# Side-chain swaps in a minibinder against LolA

The starting design is a 76-residue minibinder that rests its second helix, a following loop and the start of its third helix against LolA, an outer membrane lipoprotein carrier protein from the Chryseobacterium group.

Target: MNTKNLVLMLILFSTYGFSQKSDTVFIKKENGHKIYKIQNRTSDLYNDISNFKEFEKDNNEKISQIGLNSRWIRIHKYNGKYFLYGPCDWCNDTKFQLGDNSIQIRGCELKTYKIISAKKINQREYKIAYVPLSAKKRKTVLKIKEIDSQYNIYEFSYRDGIDRSKMLFIRDSDYKSFDIINNECKYEKSPELKFED

Starting binder: MKEIEFTEELFKKAFEFFEKKGNYRMYNRVKSLYKRYLKEGKLYIGEDGSVSTPDEPIILPAPPREQLKEFVKSLK

Folding the sequences together gives this model.
Amino acid sequence: MNTKNLVLMLILFSTYGFSQKSDTVFIKKENGHKIYKIQNRTSDLYNDISNFKEFEKDNNEKISQIGLNSRWIRIHKYNGKYFLYGPCDWCNDTKFQLGDNSIQIRGCELKTYKIISAKKINQREYKIAYVPLSAKKRKTVLKIKEIDSQYNIYEFSYRDGIDRSKMLFIRDSDYKSFDIINNECKYEKSPELKFED
Amino acid sequence: MKEIEFTEELFKKAFEFFEKKGNYRMYNRVKSLYKRYLKEGKLYIGEDGSVSTPDEPIILPAPPREQLKEFVKSLK
């Protein structure tokens, strides 16, 4: 056995292991771009997904006393499992911040609403009435319901303009319990993955 | 803070900046801002990457705002 060849194989083996290719799993290819599952909890994508820097601080003592967390991150169901998602279009990355005085909802832009009332309906369900800050004061209700206690998944039902939306959320603090599905976003029209929710 | 008024030419530069970097998430964000510009007639961008209409700020997610800051720096 050639000692030089053995050392070269060990170096190549170490380099390959260091690349961590097993932490990124191909899901599908769409129009020449790829969608991956990210399993490595140290991925920089977690920093983007958990980022709330654009949100204004608000007191959250009253919200906390009824058992609601302040910060919420969108989650999706895919092939029977829950995933965080790195979309091609940031308009598809929704976040909520619930405070004593306001709800802040970030889709394409961050919008702030004034809270009228917040109450716990039962052990798994909450209702928050809110109005826009604009001159038009159309009252809206956000319903929050825990739908999967094993993974602490909540369904938010709310109005976005004239349409009502239902979306799945987790508490900000739970974000590292889930893998990320990342859309490569190689082209301006890279389609988003279709989820079950 | 200094604000720069968006023009058709400035949007063209923004599209080129992010396309050259292969940053299509930001390319799509600029496309959304351009649609807002066509609707509002005027948009402004600050040195910190903040964007506003004449009447109010447009509050962007932190990653887009920080990346627009880098675009503004590139104009100097």

Helix 2 lies across the target's Pro87–Trp90 and Cys185–Glu188 stretches, the loop runs beside its Glu109 and Leu110, and helix 3 meets its Lys53, Glu54 and Trp90. All structures and effects here come from a prediction model, and real binding may differ. Each mutant is built on, and compared with, the best binder so far: the incumbent.

## R25L and N28M

Binder Arg25 hydrogen-bonds to the target's Asn182 and the backbone of Pro87 and Asn183, while binder Asn28 bonds to the backbone of target Glu188. Swapping both is predicted to be harmful. The mutant has no reliable placement, plausibly because leucine and methionine cannot replace those polar bonds.

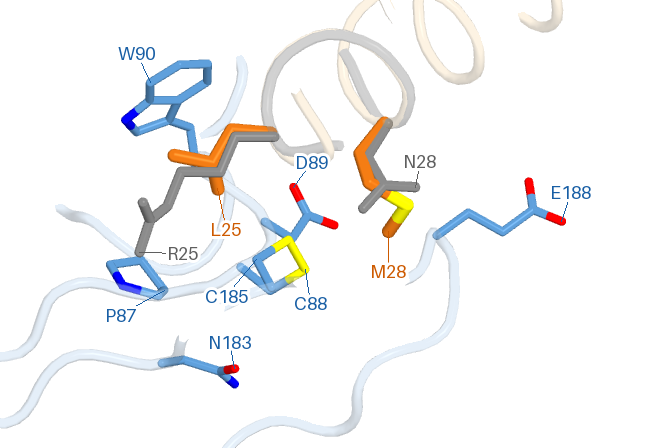
R25L and N28M, overlaid on the earlier pose near target Pro87, Asn183 and Glu188, with old side chains gray, new ones orange and target residues blue. Here and below, any dashes link polar atoms that lie close in one sampled model; the discussion ignores those that don't recur across predictions.

## I58R and A62G

The binder's Ile58 packs against LolA's Glu109; its Ala62 touches LolA's Lys53 and bonds through its backbone to Glu54. By the model, this mutant is less likely to bind. Its position becomes uncertain. Glycine may loosen helix 3, but either swap could be responsible.

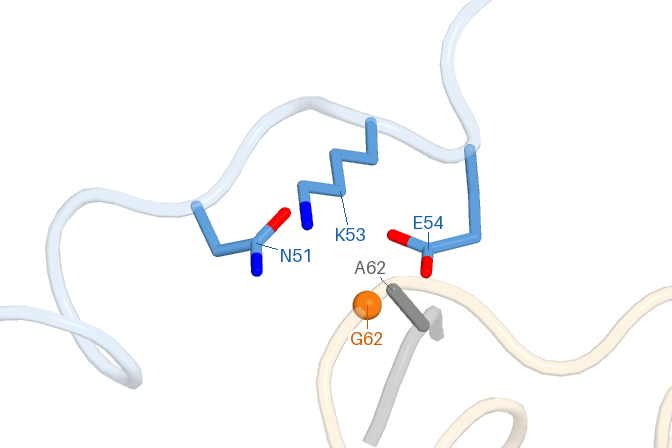
A62G beside target Asn51, Lys53 and Glu54.

## P61R

Pro61, in the binder's loop, leans on target Arg106. Arginine here is predicted to be harmful, and no dependable pose emerges. In this background, losing proline's rigidity or bringing two positive charges together may be too costly.

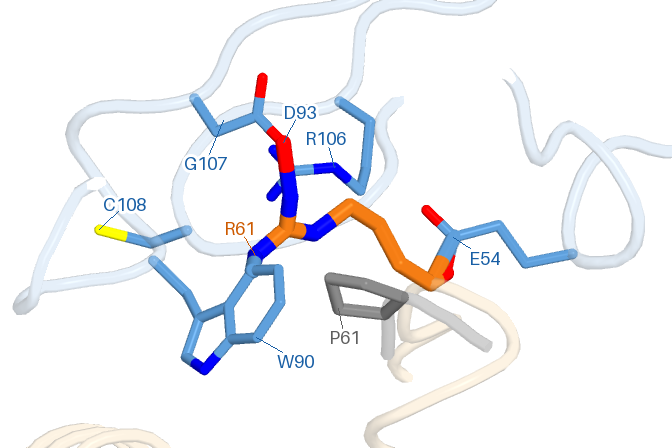
P61R near target Trp90 and Arg106.

## Y24Q and K31E

Binder Tyr24 covers the target's Cys185–Glu188 stretch, and binder Lys31 forms a salt bridge with that Glu188. The pair makes binding less likely, by the model, which cannot settle on an arrangement. Placing an acid opposite Glu188 is one possible cause.

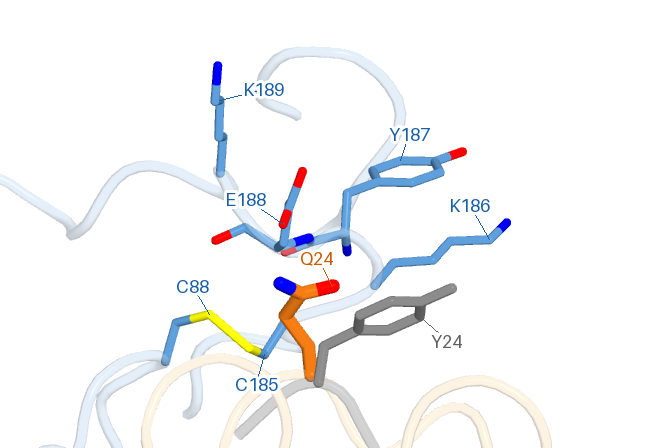
Y24Q, overlaid on the earlier pose beside target Cys185–Glu188.

## Y24R and Y27S

These swaps remove binder Tyr24 from the same stretch, along with Tyr27, which packs on target Glu188. The predicted effect is harmful. Docking is again uncertain, perhaps from the combined loss of aromatic surface, and the starting design remains the incumbent.

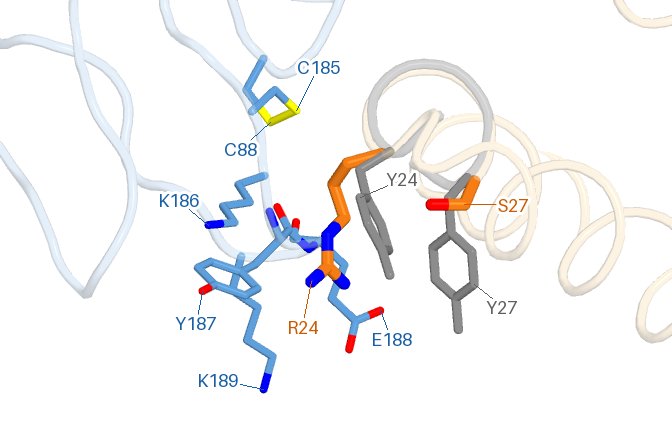
Y24R and Y27S, overlaid on the earlier pose near target Tyr187 and Glu188.

## S32Y

Ser32, on binder helix 2, has no consistent contact with LolA. With tyrosine, the design is far more likely to bind, by the model, and becomes the incumbent. The ring packs on the target's Cys91, Cys108 and Glu109, and the residue hydrogen-bonds to Glu109. It probably fills space that serine is too short to reach.

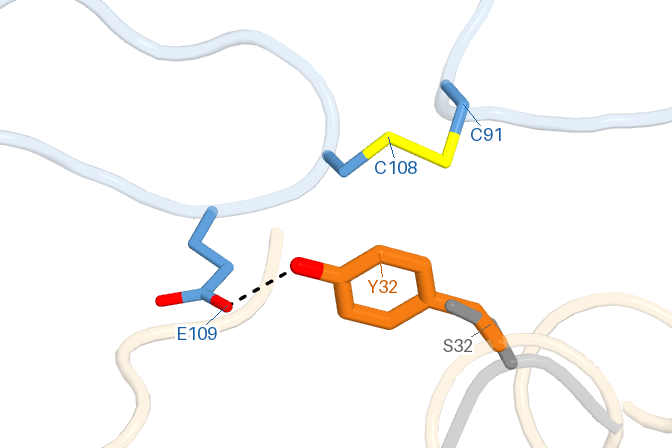
S32Y with target Cys91, Cys108 and Glu109.

## P64D

Binder Pro64 sits against target Trp90, early in helix 3. The swap is predicted to be helpful and is carried forward. Asp64 only grazes Trp90, and binder Pro63 loses that contact, while binder Arg25 gains a bond to the backbone of target Gly86. The local contacts do not explain the gain; a subtle reseating might.

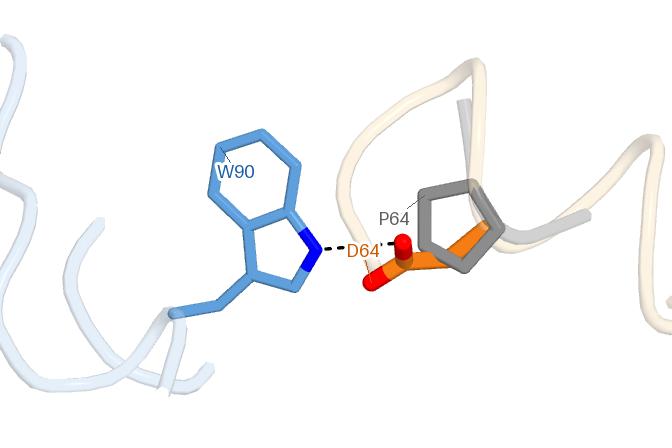
P64D next to target Trp90.

## R25K and D64L

Binder Arg25 now bonds to the backbone of target Gly86, Pro87 and Asn183, and Asp64 skims the target's Trp90. Changing both is predicted to be harmless but no better, so the incumbent stays. Lys25 keeps arginine's bonds except that to Gly86, and Leu64 packs on Trp90. Lysine seems a workable donor, although the swaps could offset each other.

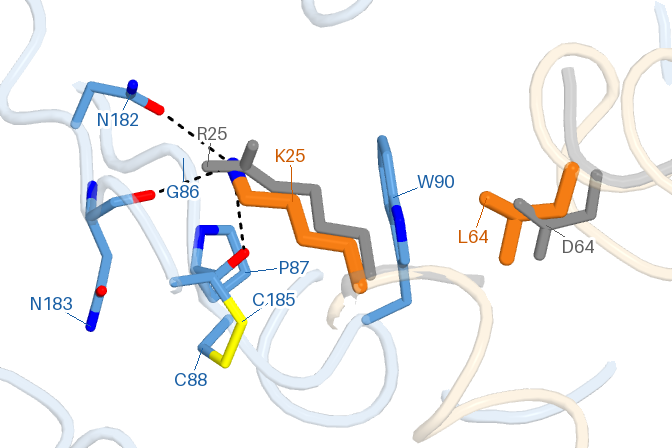
R25K and D64L near target Pro87, Trp90 and Asn183.

## I59H

The binder's Ile59 packs on target Glu54 and Leu110 and makes a backbone-to-backbone hydrogen bond with the latter. Histidine is predicted to be very harmful. No convincing pose remains, suggesting that a flat, polar ring suits this spot poorly.

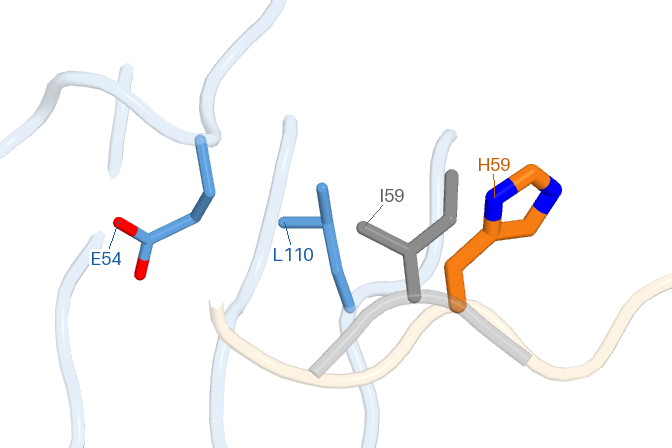
I59H beside target Glu54 and Leu110.

## I59L

Leucine now replaces the same isoleucine against target Glu54 and Leu110. By the model, binding becomes far less likely. Leu59 keeps its hold on Leu110 but loses Glu54; binder Arg25 also releases target Gly86, and binder Tyr32 releases target Cys91. Hydrophobicity alone seems insufficient: isoleucine's β-branched shape may hold the loop in register.

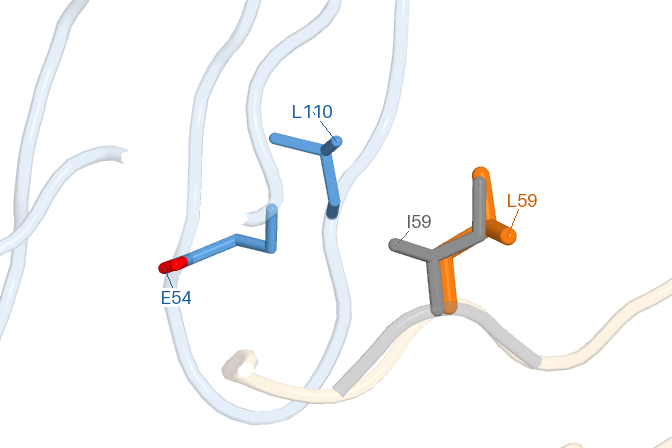
I59L beside target Glu54 and Leu110.

## R29F

Binder Arg29 hydrogen-bonds to the backbone of target Cys108. Phenylalanine is predicted to be harmful. It only brushes Cys108, and binder Arg25 loses its bond to target Gly86. The likely problem is that the ring offers the carbonyl no donor.

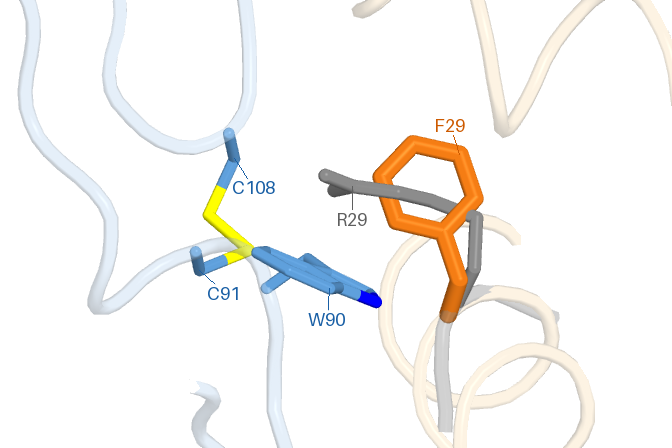
R29F near target Trp90, Cys91 and Cys108.

## R29I and R36Y

Binder Arg29 gives up its bond to target Cys108, and Arg36 its salt bridge to target Glu109, close to the like-charged Lys111. This mutant is much less likely to bind, by the model. It has no trustworthy pose, perhaps because neighbouring polar anchors disappear together.

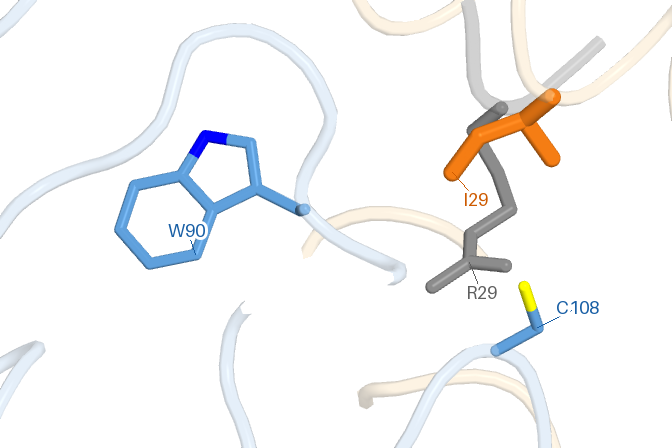
R29I near target Trp90 and Cys108.

## R25L and I58L

Binder Arg25 holds the target's backbone at Gly86, Pro87 and Asn183, while Ile58 packs on target Glu109. The prediction for the two leucines is harmful. Leu58 still touches Glu109, but Leu25 merely packs on target Cys88 and Asp89. The binder shifts, rearranging its Tyr24 contacts and parting its Tyr27 from target Glu188. The missing hydrogen bonds at position 25 are the likelier cause, though neither swap is isolated.

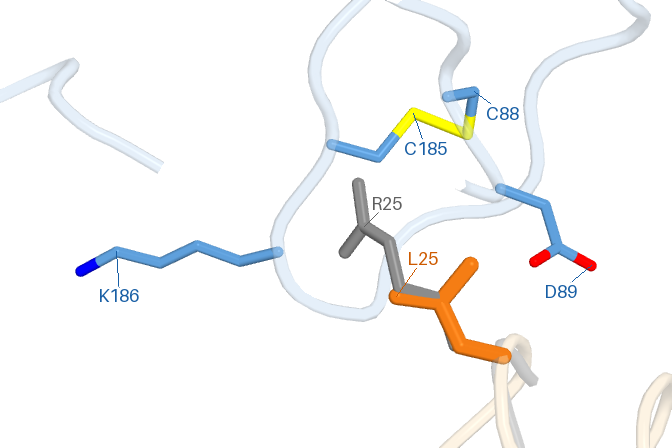
R25L near target Cys88 and Asp89, with the old binder overlaid on the new pose.

## Y24G and P61R

Binder Tyr24 lies over the target's Cys185–Glu188, and Pro61 against its Arg106. Together the swaps are predicted to be helpful, giving a new incumbent. Gly24 hardly contacts LolA. Arg61 forms a salt bridge with target Asp48 and packs on Trp90 and Arg106, despite the latter's like charge. Binder Arg29 gains packing on target Trp90, while binder Lys31 loses its bridge to target Glu188.

P61R alone was unfavourable in the starting design, so context seems to matter. Removing tyrosine's bulk may let the binder resettle, or the retained S32Y and P64D may make arginine acceptable; neither new swap can claim the credit.

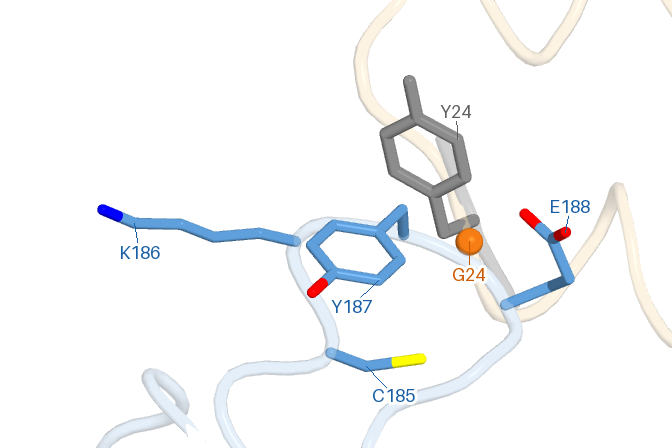
Y24G beside target Cys185, Lys186, Tyr187 and Glu188.

## A62R

Binder Ala62 packs on target Lys53 and bonds through its backbone to Glu54. The mutant is about as likely to bind, by the model, so alanine stays. Arg62 keeps both contacts and adds a bond to Lys53's backbone, whose value may be offset by immobilising a long side chain.

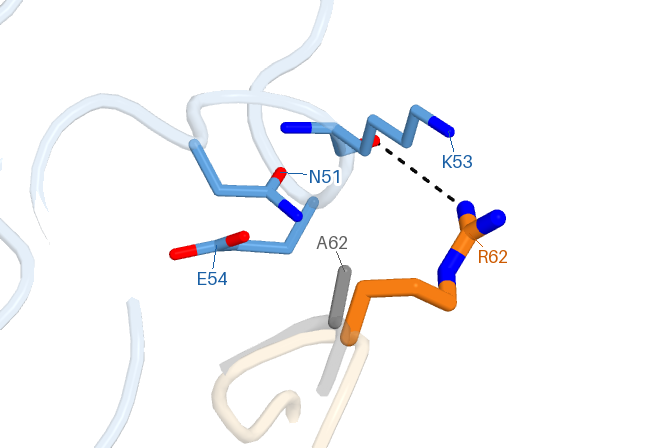
A62R with target Asn51, Lys53 and Glu54.

## The final design and what LolA wants

The best design carries Y24G, S32Y, P61R and P64D. By the model, it is far more likely to bind than the start, and its interface is confidently placed.

Final binder: MKEIEFTEELFKKAFEFFEKKGNGRMYNRVKYLYKRYLKEGKLYIGEDGSVSTPDEPIILRAPDREQLKEFVKSLK

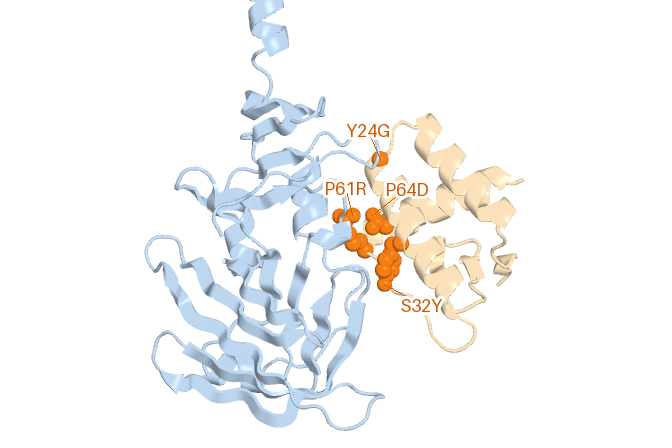
The final complex, with LolA pale blue, the binder pale orange and side chains differing from the start as orange spheres.

The predictions favor long, positively charged hydrogen-bond donors on binder helix 2: arginine, or possibly lysine, at 25 for the target backbone around Pro87 and Asn183, and arginine at 29 for target Cys108. Tyrosine at 32, against the target's Cys91, Cys108 and Glu109, is the clearest single gain. In the loop, they favor isoleucine specifically at 59, against target Glu54 and Leu110.

Binder Tyr27 and Asn28 at target Glu188, and Arg36 and Ile58 at target Glu109, look worth keeping, though none is tested alone. Arg61 reaching target Asp48 is favored only in company with Gly24 and the earlier swaps. Position 62 accepts alanine or arginine, and 64 prefers aspartate to proline. The predictions argue against hydrophobic replacements for the donors at 25 and 29, and against assuming that leucine can stand in for Ile59.